Antibody variants against the YcgL domain-containing protein M5M_18135

The surface this antibody Fv covers on the YcgL domain-containing protein M5M_18135 is built from two helices and the strands and loops beside them. VH sits mainly over one helix, where charged side chains mix with small ones, while VL reaches the other and an adjoining hydrophobic patch.

Target sequence: MTDAIKYLCDIYRSPKDGDMYLYVLKSDGLSRVPEALTARFGQPKHVMTLLLREGRKLARVDVEKVKAALDSQGFYLQLPPPKDDYMTDINKHNSKLM

Starting design: VH: QVQLQESGPGLVKPSETLSLTCTVSGFSDSGYSDHWVRQAPGKGLEWLGVITSRRDTHYNTPFTSRLTISVDTSKNQFSLKLSSVTAADTAVYYCARNAPGKSPHWGQGTLVTVSS VL: EIVLTQSPDFQSVTPKEKVTITCRASQSLFVLLHWYQQKPDQSPKLLIKHAYELESGIPSRFSGSGSGTDFTLTINSLEAEDAATYYCQQTGFNPYTFGQGTKLEIK

Structure prediction before any mutation:
């Protein structure tokens, strides 16, 4: 399809939390990421460039959710999985009770 | 000045299709997302769905079978069609446009009543 | 889908008092939580974006705090014009969702 939407993404890691990842379209770079987010995310560390395709598996994230966020706001924030930290486990437990 | 204006019939019969159009003026960005949100009388806000400038659509789960959001770029309009309506679909319907790095722009809302 | 639970549902408040409204998310949003004000017969008006950022043109008596799952909107010295319904909204996950609303009235 010559007019198909392409999702060529850059993925960045947070220096403040190594399991937090920020996805952006490569064509946009970080230009659509809010300052409030970058202030708390830290200086983004580039991890990889990835073409999102139907059926591609991403760790702990649905590709369609990534595409939706990229279309709606220009970035997707992948939050870290629960850590073996007592307080972190408690916070995740409360979120799962929904 | 960016302005959004909802238009369409204010009364729709049960089982028919609710159809609304949002006309956008004064907008110059090439990347954006167009949203529909509704609010039943005395109730809270409910996000219905989005169509992006890339023509991708995403609908809230209860509406996936009844909702269609579309665009007419030549008229600077995007539209909502909600089929098989019941009294539960009576609400004020808002259109909104979001662009990265900018505040969202909302229409003034239009009341649609579903009644015989 | 992400459920946002606001507290309280309703509050009657004396002018010049400090008001605190909370929003709890069913999973972590980081800072992707926003606050809206809605007066009768008006569209929602953005107050706070990304948990903390005051929207342009909004009085400084409004502030936001929190991250993750627990967020707070604070009105430091309530004015009569602040009587309204307040909604939190998340944009971290599709579908976007709103809290059920908090109605503030003036005593």
């Amino acid at each position: 399809m010559t007019d198909a939407i392409k999702y060529l993404c850059d993925i960045y890691r947070s220096p403040k939390d190594g399991d937090m990842y920020l996805y952006v379209l490569k064509s946009d770079g970080l230009s659509r990421v809010p300052e409030a987010l970058t202030a708390r995310f830290g200086q983004p560390k580039h991890v990889m460039t990835l073409l999102l395709r139907e059926g591609r598996k991403l760790a702990r994230v649905d590709v369609e959710k990534v595409k939706a966020a990229l279309d709606s706001q220009g970035f997707y924030l992948q939050l870290p999985p629960p850590k073996d930290d007592y307080m972190t486990d408690i916070n995740k437990h409360n979120s799962k009770l929904m | 000045q960016v302005q959004l204006q909802e238009s369409g019939p204010g009364l729709v019969k049960p089982s028919e299709t609710l159809s609304l159009t949002c006309t956008v003026s004064g907008f110059s960005d090439s990347g954006y997302s167009d949203h529909w949100v509704r609010q039943a009388p005395g109730k809270g806000l409910e996000w219905l769905g989005v169509i992006t400038s890339r023509r991708d659509t995403h609908y809230n789960t209860p509406f996936t079978s009844r909702l269609t959001i579309s665009v007419d770029t030549s008229k600077n309009q995007f539209s909502l069609k909600l089929s098989s309506v019941t009294a539960a679909d009576t609400a004020v319907y808002y259109c909104a446009r979001n662009a990265p790095g900018k505040s969202p722009h909302w229409g003034q809302g239009t009341l649609v009543t579903v009644s015989s | 889908e992400i459920v946002l639970t606001q507290s309280p549902d309703f509050q009657s408040v004396t002018p010049k008092e400090k008001v605190t409204i909370t929003c709890r998310a069913s999973q972590s949003l980081f800072v992707l939580l926003h606050w809206y004000q809605q007066k009768p017969d008006q569209s929602p008006k953005l107050l706070i974006k990304h948990a903390y950022e005051l929207e342009s043109g909004i009085p400084s008596r409004f502030s936001g705090s929190g991250s993750g799952t627990d967020f707070t909107l604070t009105i430091n010295s309530l004015e009569a014009e602040d009587a309204a319904t307040y909604y939190c909204q998340q944009t971290g996950f599709n579908p976007y969702t709103f809290g059920q609303g908090t109605k503030l009235e003036i005593k």

All structures and binding outcomes here are computed, and none has been measured. Antibody residues carry a VH or VL label, and unlabelled residues belong to the target. Numbering runs sequentially along each chain. Each mutation is made on the current lead, initially the starting design, and judged against it.

Trial 1. VL S28Y, in CDR-L1, ranks worse. The serine only grazes L79, and with tyrosine the complex cannot be modelled reliably. A bulky ring may be hard to fit at this edge.

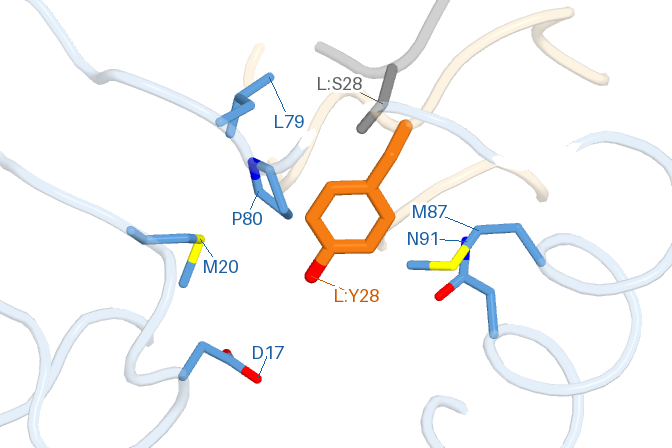
VL S28Y near M20, L79 and P80, with the old side chain gray, the new one orange and target residues blue. Here and below, any dashes link polar atoms that lie close in one sampled model; the discussion ignores those that don't recur across predictions.

Trial 2. VL G92Q, in CDR-L3, ranks better and becomes the current lead. Glycine merely brushes Y76, whereas glutamine hydrogen-bonds to the L77 backbone and rests against L79, probably anchoring the loop beside the hydrophobic patch. VL Y52 also gains a hydrogen bond to the A36 backbone.

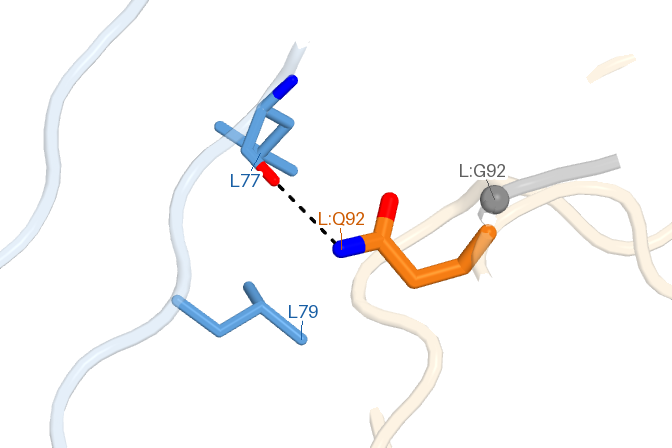
VL G92Q beside L77 and L79.

Trial 3. With VH T52K, in CDR-H2, the design ranks far worse. Threonine lies against D71, and although lysine offers a complementary charge, no dependable binding mode emerges. The space may be too tight for a long side chain.

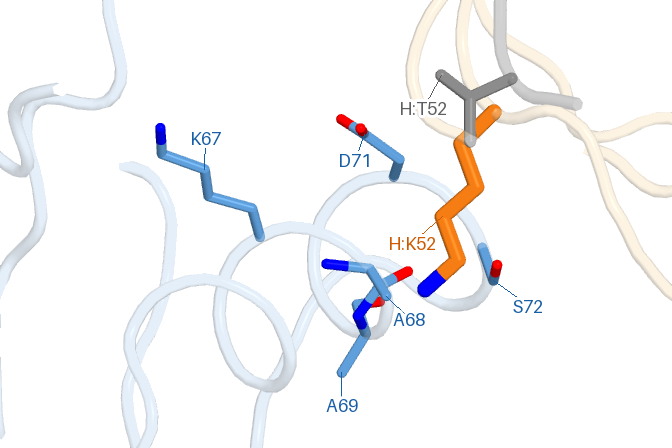
VH T52K laid onto the earlier pose, near A68, D71 and S72.

Trial 4. VL Y96S, in CDR-L3, ranks worse. Tyrosine just reaches S72, and serine makes no consistent contact. So small a loss explains little, though the ring might support the surrounding loops.

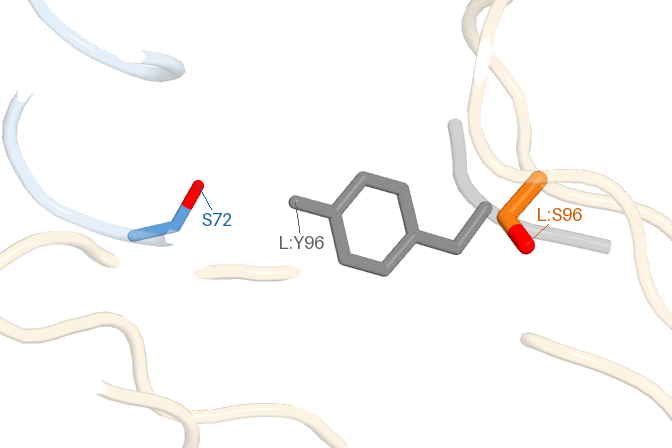
VL Y96S near S72.

Trial 5. VH R54L, in CDR-H2, ranks far worse. In the current lead, arginine only skims K6, L25 and D71, yet leucine leaves the antibody's placement uncertain. The starting model has a salt bridge from this arginine to D71, which suggests that its charged tip matters.

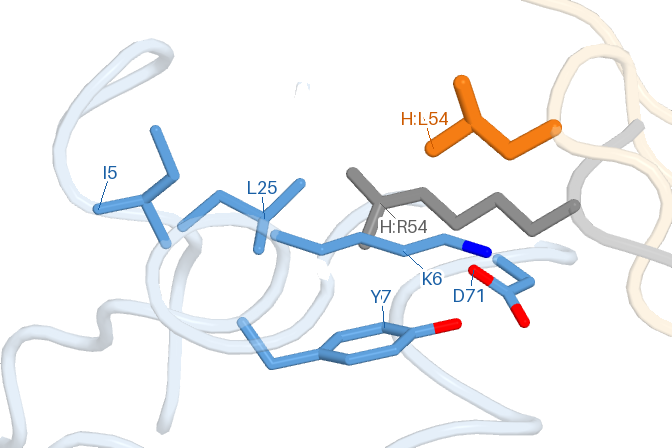
VH R54L among I5, K6, Y7, L25 and D71.

Trial 6. VL E53I, in CDR-L2, ranks about the same and is not kept. Both side chains lean on A36, so that contact apparently needs no charge.

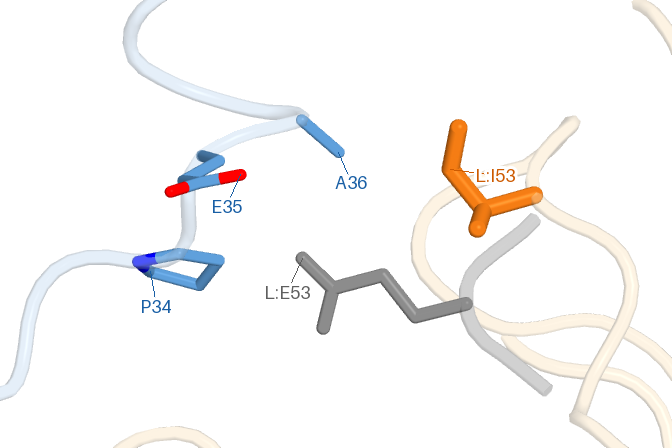
VL E53I beside P34, E35 and A36.

Trial 7. VH D56V, in CDR-H2, ranks far better and is carried forward. Aspartate hydrogen-bonds to Y7 but puts a negative charge close to D71, while valine settles against K67 and A68. Relief from repulsion, together with nonpolar packing, likely outweighs the lost bond. Nearby, VH S33 gains a hydrogen bond to S72, and VH H58 leaves A68 to contact E64 and bond to its backbone.

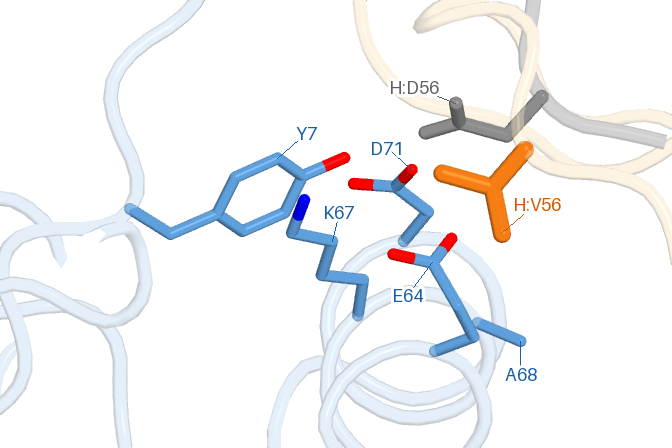
VH D56V with Y7, K67, A68 and D71.

Trial 8. The variant VL F30K, in CDR-L1, ranks far worse. Phenylalanine nestles among M20, L37, R40, F41, L77 and L79, and lysine yields no trustworthy model. Burying a positive charge in this largely hydrophobic pocket is probably costly.

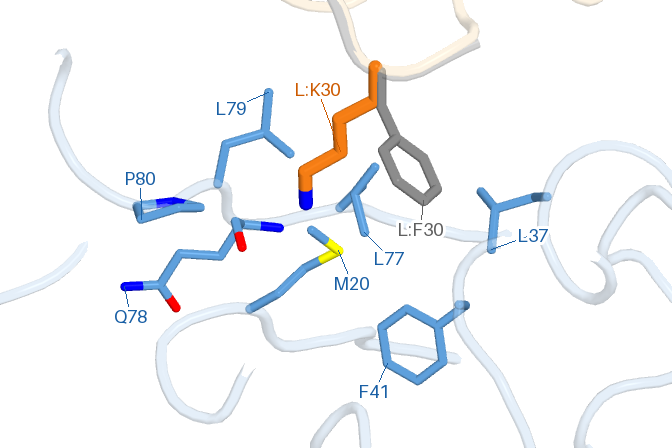
VL F30K laid onto the earlier pose, among M20, L37, F41, L77 and L79.

Trial 9. VH R54E ranks far worse. Arginine now lies along I5, Y7 and D71, bonding to the K6 backbone and forming a salt bridge with D71. Glutamate pairs with K6 instead, while VH V56 loses K67 and VH H58 loses its packing against E64. Repulsion from D71 plausibly displaces the loop.

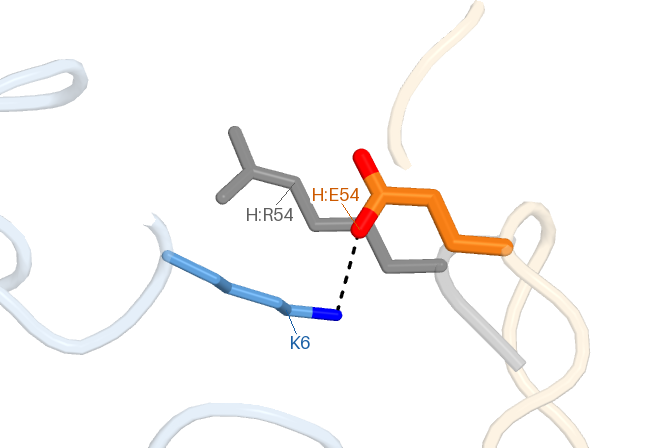
VH R54E near K6, with the old binder laid onto the new pose.

Trial 10. With VH Y32K, in CDR-H1, the design ranks worse. Either residue makes only glancing contact with D71, and across the interface VL V31 loses touch with R40. The contacts give no clear cause.

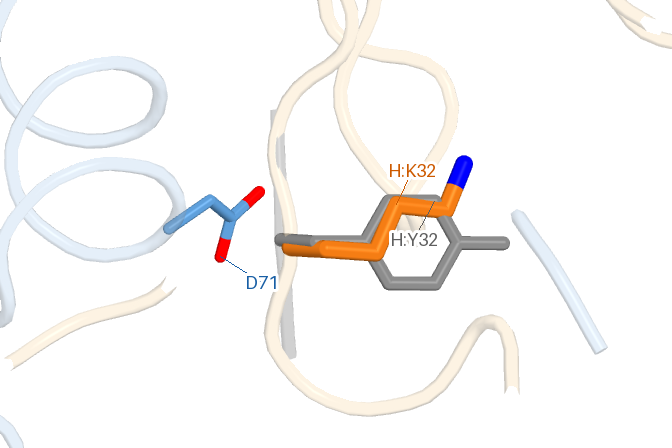
VH Y32K near D71.

Trial 11. VL N94Q, in CDR-L3, leaves the rank essentially unchanged, so asparagine stays. Where asparagine brushes K65 and A68, glutamine sits against K65 and adds hydrogen bonds involving the backbone of each residue. Extra contacts need not improve a design.

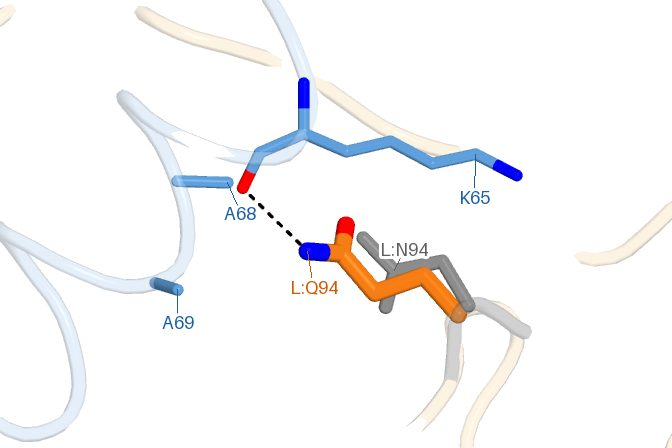
VL N94Q beside K65, A68 and A69.

Trial 12. VH G31I, in CDR-H1, ranks better and joins the current lead. Glycine hardly reaches D71, but isoleucine presses against it, perhaps filling a gap. Hydrogen bonds appear from VH R54 to Y7 and from the VL N94 backbone to K65. Meanwhile, VH P100 loses its backbone bond to R32, and VL V31 its contact with R40.

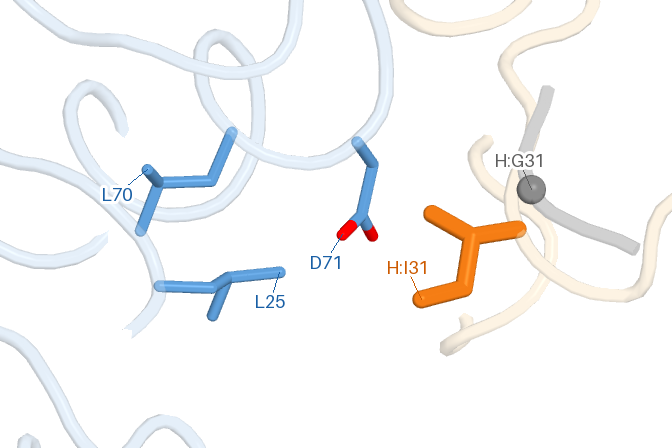
VH G31I with L25, L70 and D71.

Trial 13. VH R54M ranks far worse. Methionine is long and flexible, but cannot reproduce arginine's salt bridge to D71 or its hydrogen bonds to Y7 and the K6 backbone. The predicted docking becomes uncertain, suggesting that length alone is insufficient.

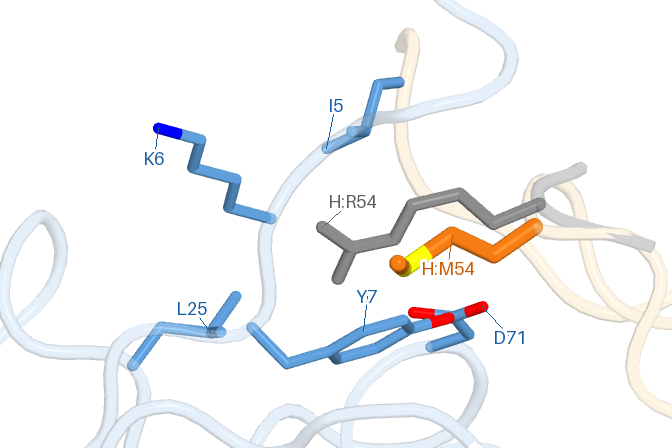
VH R54M laid onto the earlier pose, near I5, K6, Y7 and D71.

Trial 14. In CDR-H3, VH G101R ranks far worse. Glycine lightly touches R32 and Q73. Arginine lies against R32, while the bond from VH R54 to Y7 disappears, as does the packing of VH P100 with D71 and VL V31 with A36. Added bulk and neighboring positive charges may shift the interface.

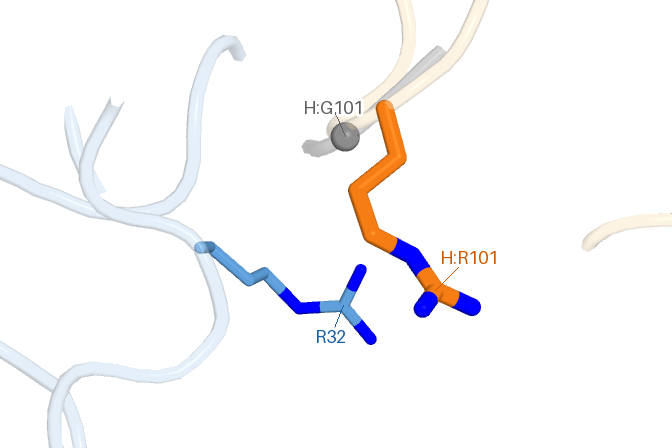
VH G101R beside R32.

Trial 15. VH R54L, now made on the updated lead, again ranks far worse. Leucine packs against K6, Y7 and D71, but arginine's hydrogen bonds and salt bridge are gone. Nonpolar contact seems unable to replace them.

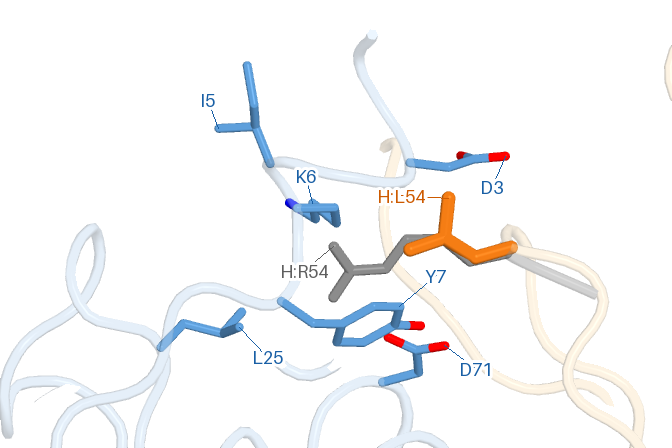
VH R54L with I5, K6, Y7 and D71.

Trial 16. With VH T52R, the design ranks far worse. Threonine now fits against A68 and D71 and hydrogen-bonds to the latter, whereas arginine gives no reliable placement. As with lysine, excess size probably overrides any attraction to D71.

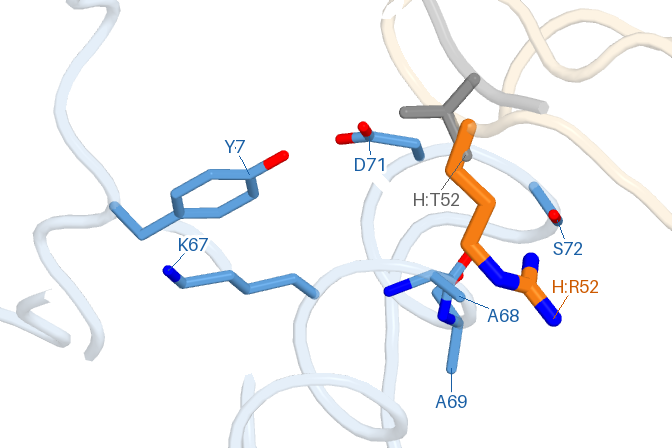
VH T52R laid onto the earlier pose, near Y7, A68, D71 and S72.

Trial 17. VH R54K ranks far worse. Lysine keeps the charge but retains only the I5 contact. VL S67 also loses its hydrogen bond to R40, and VL N94 its backbone bond to K65. The site appears to need arginine's flat guanidinium group, which can bond in several directions at once.

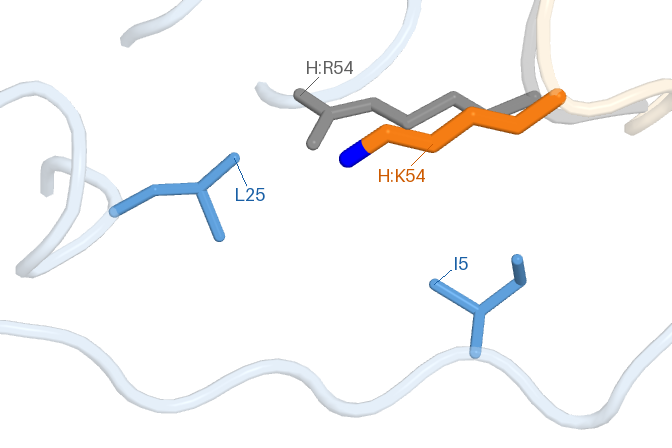
VH R54K near I5 and L25, with the old binder laid onto the new pose.

Trial 18. VL Q92E ranks far worse. Glutamine bonds to the L77 backbone and touches L79, while the similarly shaped glutamate produces no convincing complex. Likely reasons are the loss of a hydrogen-bond donor and the arrival of a charge beside hydrophobic residues.

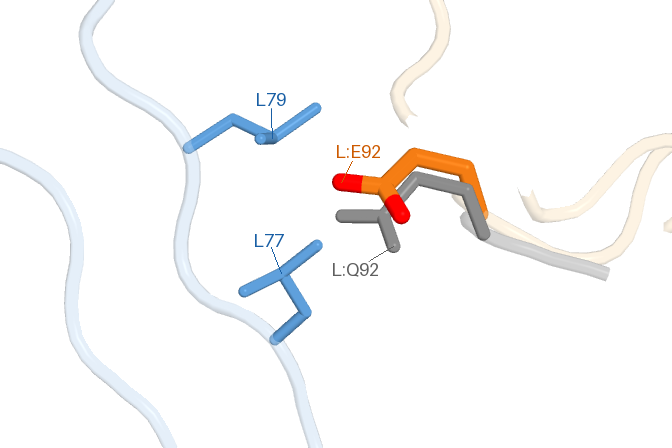
VL Q92E laid onto the earlier pose, beside L77 and L79.

The best design overall comes from trial 12. It carries VL G92Q, VH D56V and VH G31I, ranks far better than the start, and has a confidently predicted interface.

Final design: VH: QVQLQESGPGLVKPSETLSLTCTVSGFSDSIYSDHWVRQAPGKGLEWLGVITSRRVTHYNTPFTSRLTISVDTSKNQFSLKLSSVTAADTAVYYCARNAPGKSPHWGQGTLVTVSS VL: EIVLTQSPDFQSVTPKEKVTITCRASQSLFVLLHWYQQKPDQSPKLLIKHAYELESGIPSRFSGSGSGTDFTLTINSLEAEDAATYYCQQTQFNPYTFGQGTKLEIK

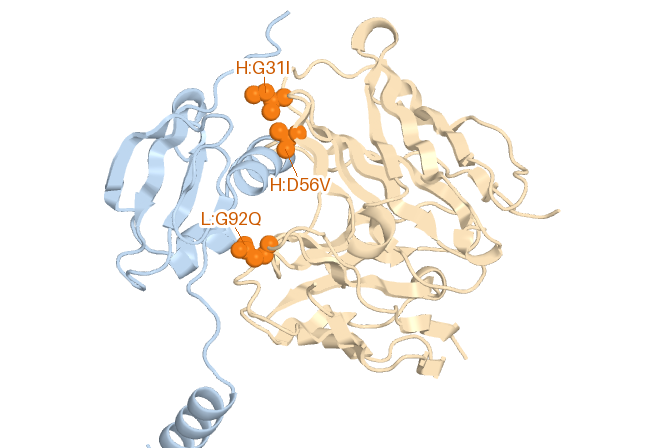
The final complex, with the target pale blue, the binder pale orange and the side chains that differ from the start as orange spheres.

So what does this target want from a binder? Around D71, the predictions favor arginine at VH 54 for its salt bridge and hydrogen bonds, a compact threonine at VH 52, and nonpolar packing from valine at VH 56 and isoleucine at VH 31. At the hydrophobic patch, they favor phenylalanine at VL 30 to fill the pocket and a neutral glutamine at VL 92 to reach the L77 backbone. VL 53 and VL 94 tolerate the alternatives tried.

The predictions argue against acidic residues at VH 54, VH 56 and VL 92, and against long, positive side chains at VH 52, VH 101 and VL 30. They also favor keeping the tyrosines at VH 32 and VL 96, despite their slight contacts. Near D71, predicted binding seems to benefit from a positive charge only when the side chain's shape and hydrogen bonding fit as well.